User: The target is the CdiI C-terminal domain-containing protein from Actinokineospora bangkokensis.

Target sequence: MSTAHWQPQDYRNSWALALRELLAAEVVDSCLVTSITEPAMSNFISCWPLYRRGEKVHVQEALIFLDVLEVPFDEHRPWLSVRPRRTVSEDGLAISEWVTSVGDVREFARTLGTAEGGEVDDGLREDLRG

Starting nanobody, numbered sequentially along the chain: QVQLQESGGGLVQPGGSLRLSCAASGSTLRPVAMGWYRQVPGKERELVATIQSNGYTSFADSARGRFTISRGNAKNTVYLQMNNLKPEDTAVYYCWSLYLSGGFYQTWGQGTQVTVSS

Computed backbone of the complex, before any changes:
Amino acid sequence: MSTAHWQPQDYRNSWALALRELLAAEVVDSCLVTSITEPAMSNFISCWPLYRRGEKVHVQEALIFLDVLEVPFDEHRPWLSVRPRRTVSEDGLAISEWVTSVGDVREFARTLGTAEGGEVDDGLREDLRG
Amino acid sequence: QVQLQESGGGLVQPGGSLRLSCAASGSTLRPVAMGWYRQVPGKERELVATIQSNGYTSFADSARGRFTISRGNAKNTVYLQMNNLKPEDTAVYYCWSLYLSGGFYQTWGQGTQVTVSS
Repeated sequence: MSTAHWQPQDYRNSWALALRELLAAEVVDSCLVTSITEPAMSNFISCWPLYRRGEKVHVQEALIFLDVLEVPFDEHRPWLSVRPRRTVSEDGLAISEWVTSVGDVREFARTLGTAEGGEVDDGLREDLRG
Repeated sequence: QVQLQESGGGLVQPGGSLRLSCAASGSTLRPVAMGWYRQVPGKERELVATIQSNGYTSFADSARGRFTISRGNAKNTVYLQMNNLKPEDTAVYYCWSLYLSGGFYQTWGQGTQVTVSS
């Protein structure tokens, strides 16, 4: 019936770790896994790569295809599978991104530390779209 | 409801080239990704190349440097240019598309045979 691999709490736990990684250094790449299904049903993951460069965080949308990873995907450290930031694809097309601040990320990470249940997902969308 | 129409397969000598084409129809939704998988009988279907709506491309190691992937003007068509073909590239090649509409939905083509005769 459902092909979901993670429950909402798994996403929240993963996002908390990803944001901790992002806040640990002024130049760092992380990601928020937005969709992960059972590998037998799908061999890709949807995510928001987060590229921190000082006080700015550049955010993209991407699919990670598991079959082409040099190192197997690590569900506990998904940022290890994030490609280096690019603004132009390999075939010359612009890669869309938006920018938020480290301050906004810190505030969101704080709310993850206090939340249980589904409210965090709605807050994330509002905070990051911002 | 979404239909994928492949063309361009065939028989080719080692070192040769083929271009595969795939057109999506039957929906007004634009795919978030399109690409190509291949399957040798008795083995699992494997990714060859994909292109995402944002232009980002992915290639299997066996294809990188020899194959290129591109999209047509309406972005409902995908092309796979295969150069320097080898006998191990012999397989059925399937067009694949991915749509987002409340969830992710995949659609597969019927497949086109590529045979590289050594």

Reply: All structures and effects on binding here are computed with a model, not measured.

User: The first round is Thr57Glu in the binder's CDR2. The threonine hydrogen-bonds to target Glu90 and, through its backbone, to target Arg83. What happens?

Reply: This replacement is expected to reduce affinity, so the starting design remains the incumbent. The variant has no reliable predicted pose. A plausible cause is repulsion between the new carboxylate and the target's acidic Glu90 and Asp91.

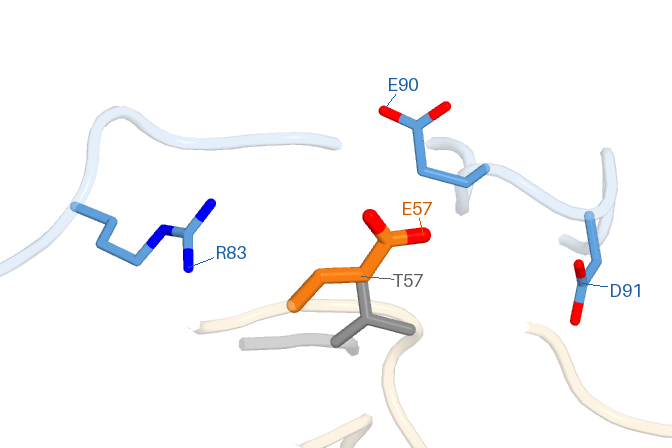
Thr57Glu near target Arg83, Glu90 and Asp91, with the old side chain gray, the new one orange and target residues blue. Only one of the repeated predictions is pictured each time, with dashes for its possible hydrogen bonds; the text follows the consensus of the predictions, so the two can differ.

User: What about Asn54Thr? This CDR2 asparagine hydrogen-bonds to the backbone of target Glu61.

Reply: The modelled interface deteriorates, and Asn54 stays. The binder cannot be placed with confidence, so there are no contacts to explain why.

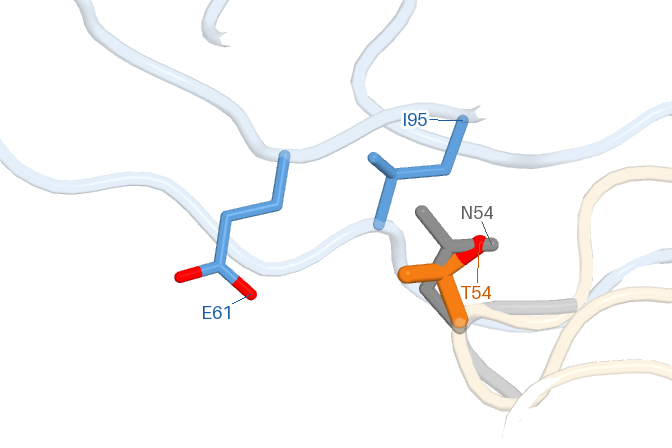
Asn54Thr laid onto the earlier pose, beside target Glu61 and Ile95.

User: Next is Thr50Lys/Tyr56Phe/Thr57Trp, all in CDR2. Thr50 rests against target Phe65, Tyr56 lies against target Arg83 and Ile95 and hydrogen-bonds to that arginine, and Thr57 bonds to target Arg83 and Glu90.

Reply: Together they are expected to reduce affinity, and none is kept. No dependable pose emerges. Charge beside an aromatic ring, a missing hydroxyl or the bulk of tryptophan could each contribute, but their effects cannot be separated.

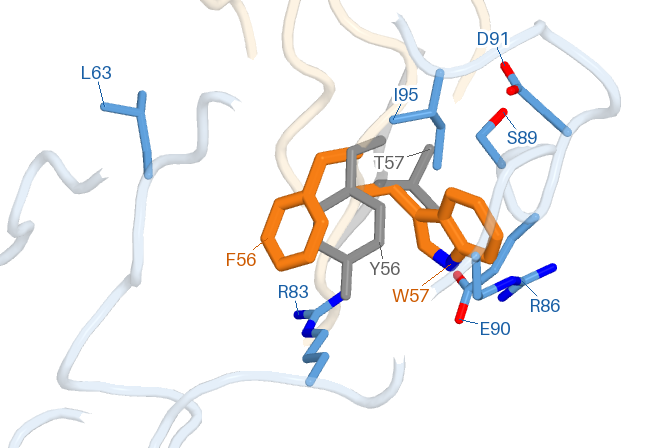
Thr57Trp and Tyr56Phe laid onto the earlier pose, near target Arg83, Glu90, Asp91 and Ile95.

User: How does Phe59Arg fare? This CDR2 phenylalanine only grazes target Val68 and Glu90.

Reply: The modelled interface improves greatly, making this the new incumbent. Arg59 forms salt bridges with target Glu90 and Asp91, so the gain probably comes from trading an underused ring for a charge that complements the acidic loop. Elsewhere, binder Gln52 and Tyr56 now touch target Ala62, and binder Asn54 gains a backbone-to-backbone hydrogen bond with target Ser96. Binder Ser58 loses its bond to target Arg83.

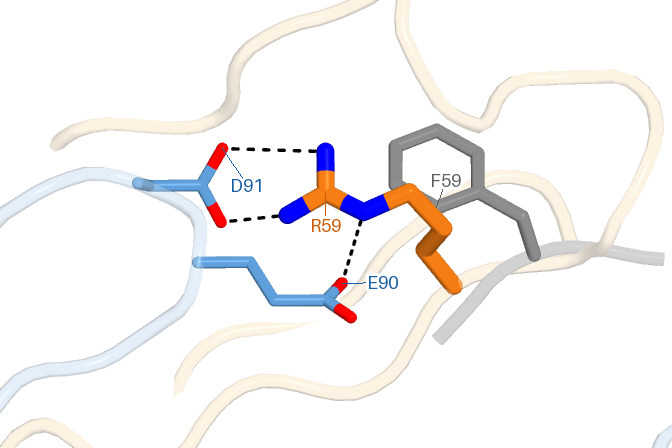
Phe59Arg with target Glu90 and Asp91.

User: And Thr50Ile, where the binder's threonine sits against target Phe65?

Reply: It is expected to reduce affinity sharply and is dropped. Isoleucine still touches target Phe65, so the contacts do not explain the loss. There may be too little room for the larger side chain.

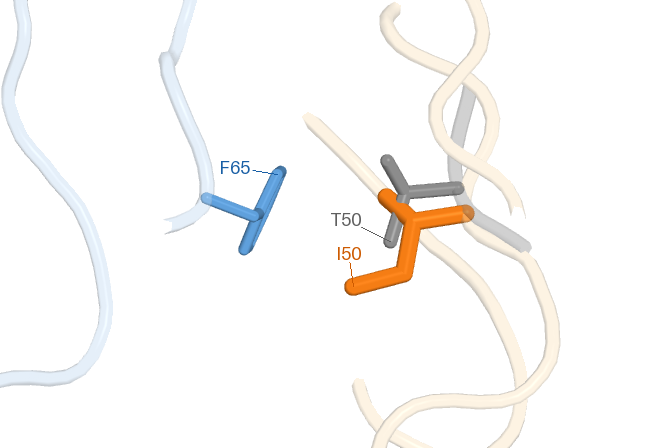
Thr50Ile beside target Phe65.

User: In CDR3, Phe104Val replaces a ring that lies against target Ser35, Phe44 and Ser46. What follows?

Reply: The modelled interface deteriorates severely, and the incumbent keeps Phe104. The variant's placement is uncertain. Valine is probably too short to cover the strand surface that the broad, flat ring spans.

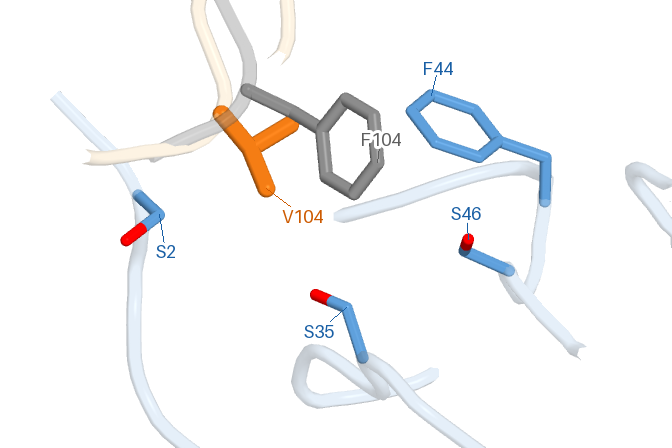
Phe104Val with target Ser35, Phe44 and Ser46.

User: Consider Thr50Leu/Arg59Lys/Leu98Tyr. Thr50 touches target Phe65, Arg59 pairs with target Glu90 and Asp91, and Leu98 in CDR3 nestles against target Phe44 and Leu63.

Reply: This set is expected to reduce affinity greatly and is discarded. No trustworthy pose is available. Two of the side chains grow at nonpolar contacts, while lysine keeps the charge but lacks arginine's forked hydrogen-bonding tip. Any of these might be responsible.

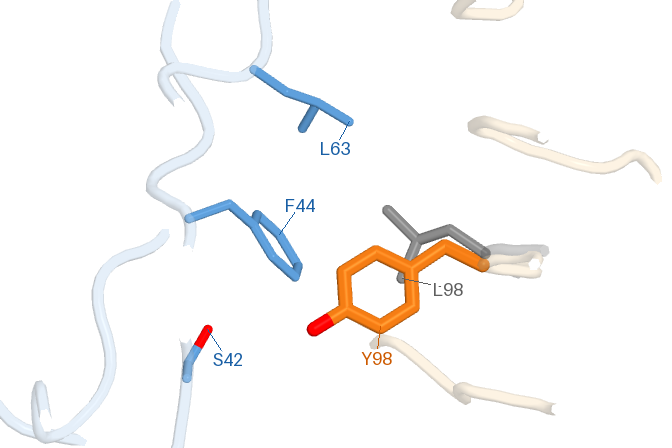
Leu98Tyr laid onto the earlier pose, near target Ser42, Phe44 and Leu63.

User: What does Asn54Val do? The binder's asparagine bonds to the backbone of target Glu61, and its own backbone pairs with that of target Ser96.

Reply: Predicted affinity is essentially unchanged, so the incumbent retains Asn54. Valine leans on target Glu61 and preserves the backbone bond to target Ser96. Binder Tyr56 leaves target Arg83 and hydrogen-bonds to target Gln60, while binder Leu98 loses touch with target Leu63. The amide therefore seems dispensable here. Why threonine fares worse, in the design without Arg59, remains unclear.

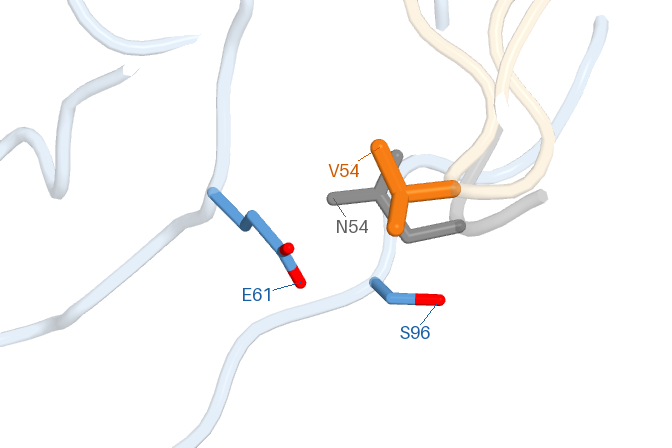
Asn54Val with target Glu61 and Ser96.

User: Now Thr57Ser. In the incumbent, this threonine touches target Ser89, hydrogen-bonds to target Asp91 and makes a backbone bond to target Arg83.

Reply: The modelled interface deteriorates markedly, so Thr57 stays. Serine keeps the bond to target Asp91 but loses the contacts with target Ser89 and Arg83. Threonine's methyl group may both fill space and hold the backbone in a suitable shape.

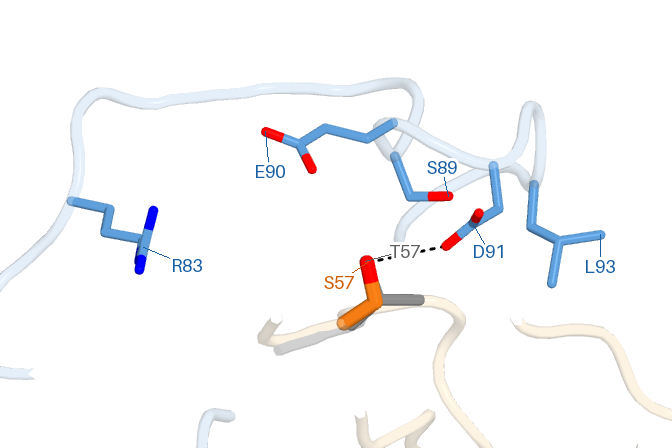
Thr57Ser among target Arg83, Ser89, Glu90, Asp91 and Leu93.

User: What about Leu98Lys, at the binder's contact with target Phe44 and Leu63?

Reply: Lysine is expected to reduce affinity substantially and is not adopted. The prediction settles on no clear pose. Burying a charge against these nonpolar residues would probably mean shedding water without a partner to compensate.

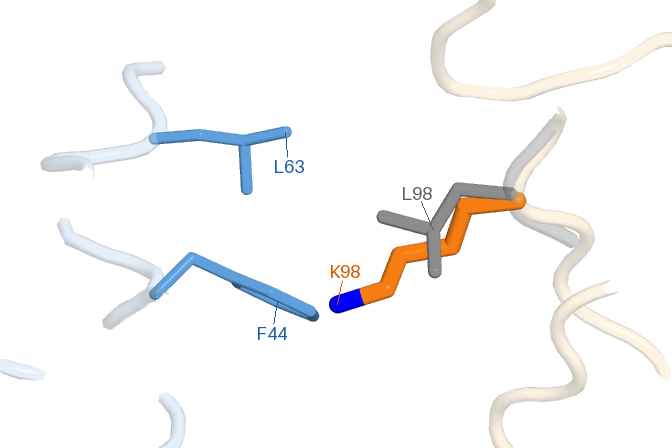
Leu98Lys laid onto the earlier pose, beside target Phe44 and Leu63.

User: This round combines Thr57Tyr/Trp96Met/Phe104Asn. Thr57 meets target Arg83, Ser89 and Asp91. In CDR3, Trp96 covers target Phe44 and Phe65, and Phe104 covers target Ser35, Phe44 and Ser46.

Reply: The modelled interface deteriorates greatly, leaving the incumbent in place. The bound arrangement is unresolved. Removing two aromatic rings from around target Phe44 could be costly, as could crowding at binder position 57, but no single replacement can be blamed.

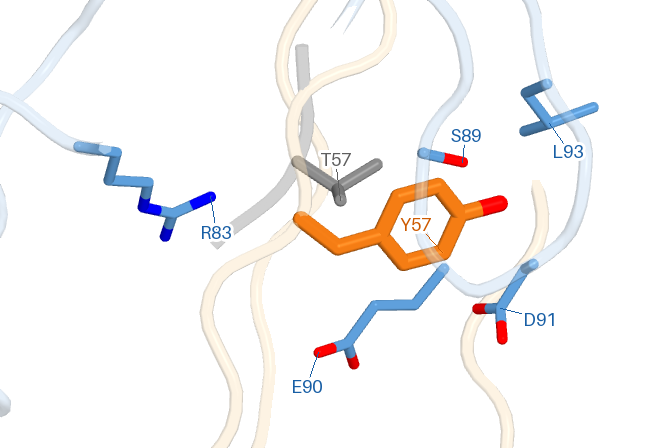
Thr57Tyr near target Arg83, Ser89, Glu90, Asp91 and Leu93.

User: How about Gly55Val? This CDR2 glycine only brushes target Ser89, Leu93, Ala94 and Ile95.

Reply: It is expected to reduce affinity strongly, and glycine is retained. No convincing pose results. Despite the nonpolar neighbours, there may be no space for a side chain, or the binder's turn may need backbone angles that valine resists.

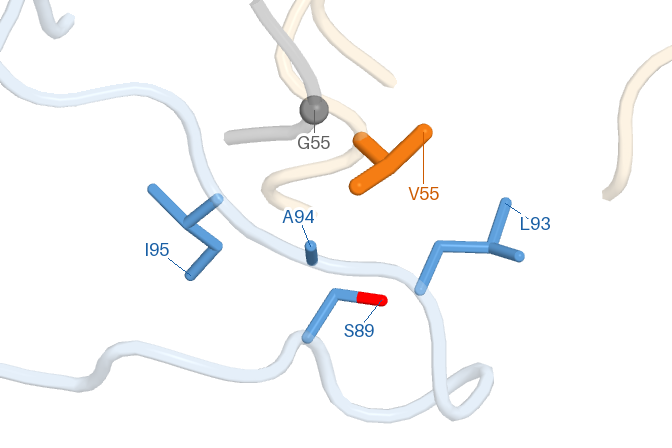
Gly55Val with target Ser89, Leu93, Ala94 and Ile95.

User: Arg59Asn changes the binder residue that forms salt bridges with target Glu90 and Asp91. What is the result?

Reply: The modelled interface deteriorates steeply, so Arg59 remains. The variant cannot be reliably positioned. A short, neutral amide cannot make those salt bridges, which suggests that charge and reach matter here.

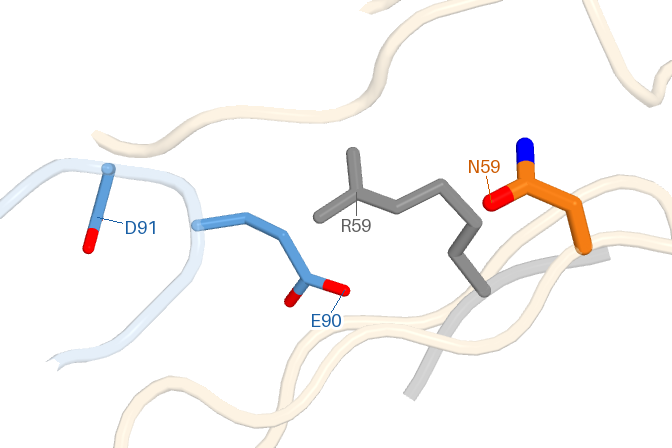
Arg59Asn beside target Glu90 and Asp91.

User: And Ser58Asp in CDR2, where the serine rests on target Phe65?

Reply: That is expected to reduce affinity, and Ser58 is kept. Aspartate still touches target Phe65 and adds a salt bridge with target Arg83, while framework Leu47 of the binder gains contact with target Asp67. These gains do not account for the outcome. Perhaps partly burying the carboxylate costs more than the bridge returns.

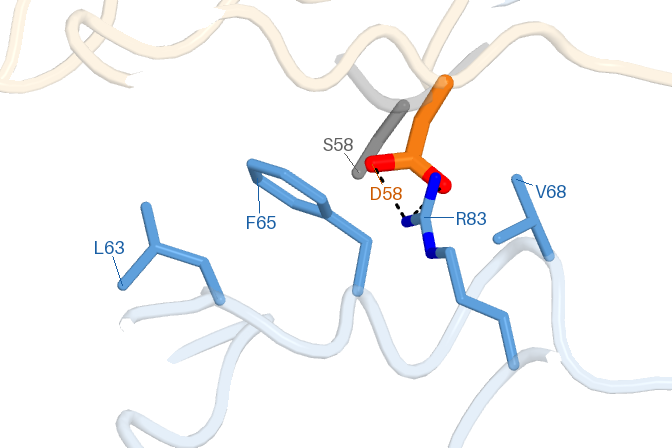
Ser58Asp with target Leu63, Phe65, Val68 and Arg83.

User: Next comes Gln52Glu. This CDR2 glutamine lies along target Ala62 and Leu63 and hydrogen-bonds to the latter's backbone.

Reply: The replacement is expected to enhance affinity and joins Arg59 in the incumbent. Glutamate preserves those contacts and adds a salt bridge with target Arg83, so it probably helps by supplying charge in nearly the same shape. In exchange, binder Tyr56 and Thr57 lose their hydrogen bonds to target Arg83, and Tyr56 no longer touches target Ala62.

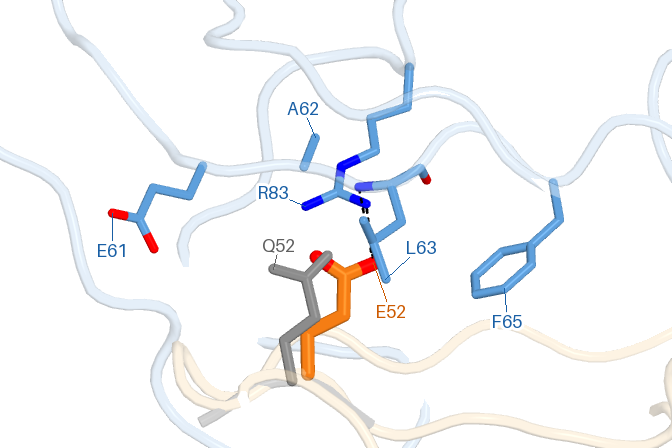
Gln52Glu near target Ala62, Leu63 and Arg83.

User: What of Glu52Leu? The binder's glutamate touches target Ala62 and Leu63, bonds to the Leu63 backbone and pairs with target Arg83.

Reply: The modelled interface deteriorates heavily, and Glu52 stays. There is no credible pose to inspect. Leucine offers nonpolar surface but cannot hydrogen-bond through its side chain, which may leave the target's backbone without a partner.

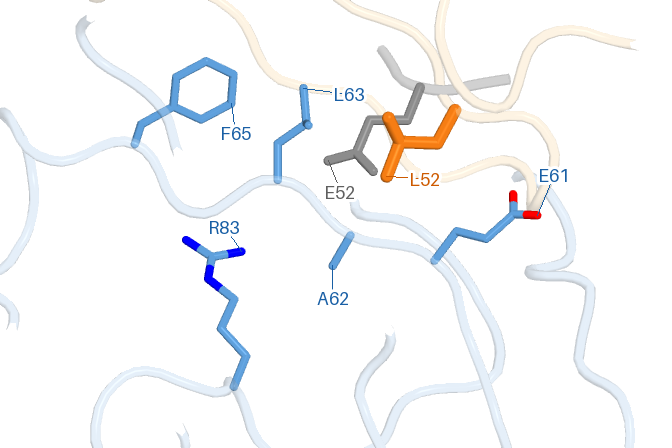
Glu52Leu near target Ala62, Leu63 and Arg83.

User: Take Thr50Val/Tyr56Arg/Leu100Arg. Thr50 touches target Phe65, Tyr56 lies against target Arg83 and Ile95, and Leu100 in CDR3 has no persistent target contact.

Reply: The modelled interface improves greatly, and all three enter the incumbent. Val50 stays against target Phe65. Arg56 hydrogen-bonds to target Gln60 and lies along target Ala62 and Ile95. Binder Thr57 regains its backbone bond to target Arg83 but stops resting on target Asp91, and binder Glu52 loses its salt bridge.

Valine may suit the ring because it is nonpolar yet, unlike isoleucine, about the size of threonine. However, binder Arg56 and Arg100 sit near like charges, target Arg83 and Arg125 respectively, so the contacts explain the gain only partly. No replacement can be credited alone.

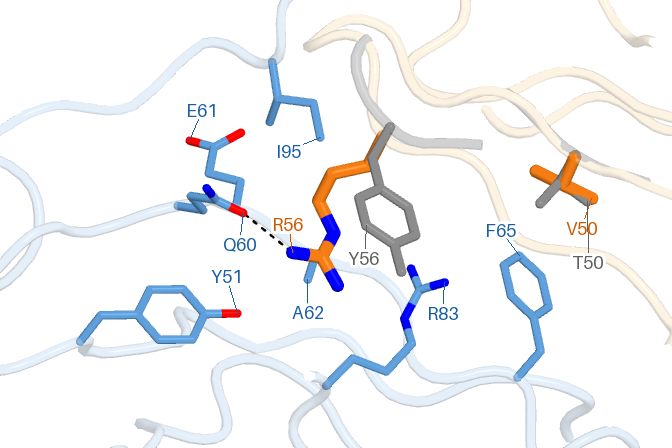
Tyr56Arg and Thr50Val with target Gln60, Ala62, Phe65, Arg83 and Ile95.

User: How does Glu52Asp fare? The binder's glutamate still lies along target Ala62 and Leu63 and bonds to the Leu63 backbone.

Reply: It is expected to reduce affinity, so the incumbent stands. Aspartate makes no lasting target contact, and the pose shifts. Binder Asn54 gains contacts with target Ile95 and the Ser96 backbone, and binder Arg56 bonds to the backbone of target Glu61. Meanwhile, binder Tyr37 and Leu47 lose hydrogen bonds to target Asn43 and Asp67, and binder Ile51 leaves target Leu93. With the charge unchanged, shorter reach is the likely problem.

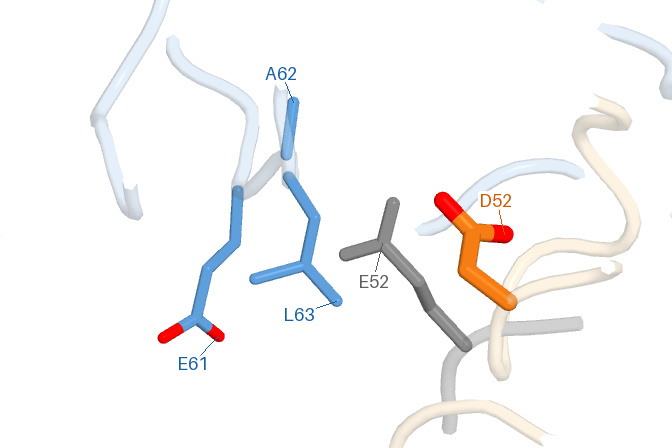
Glu52Asp beside target Glu61, Ala62 and Leu63.

User: Which design is best overall?

Reply: The one carrying Thr50Val/Gln52Glu/Tyr56Arg/Phe59Arg/Leu100Arg, a set expected to enhance affinity greatly over the start. Its interface is predicted with confidence.

Its sequence is: QVQLQESGGGLVQPGGSLRLSCAASGSTLRPVAMGWYRQVPGKERELVAVIESNGRTSRADSARGRFTISRGNAKNTVYLQMNNLKPEDTAVYYCWSLYRSGGFYQTWGQGTQVTVSS

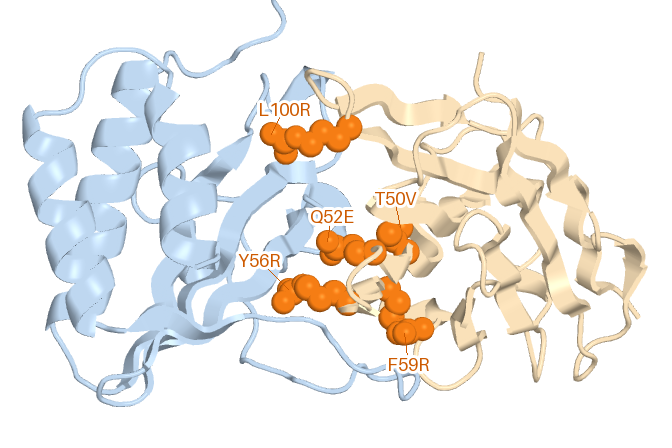
The whole final complex, with the target pale blue, the binder pale orange and side chains that differ from the start as orange spheres.

User: What does this target want from a binder?

Reply: The predictions favor nonpolar cover for target Phe44, Leu63 and Phe65. The binder supplies it with aromatic Trp96 and Phe104, aliphatic Leu47 and Leu98, and a compact residue at position 50.

They also favor well-placed polar groups in CDR2. The clearest is arginine at binder position 59, facing target Glu90 and Asp91, with the binder's framework Arg64 also pairing with that glutamate. Binder position 52 needs a polar side chain long enough to reach the backbone of target Leu63, preferably glutamate. Binder Gly55, Thr57 and Ser58 are best retained, while position 54 accepts asparagine or valine. Binder Val50, Arg56 and Arg100 are supported only as a group.

In the binder, the predictions argue against extra bulk at 50 or 55, a shortened or nonpolar side chain at 52, acids at 57 or 58, a short neutral residue at 59, lysine at 98 and loss of the ring at 104.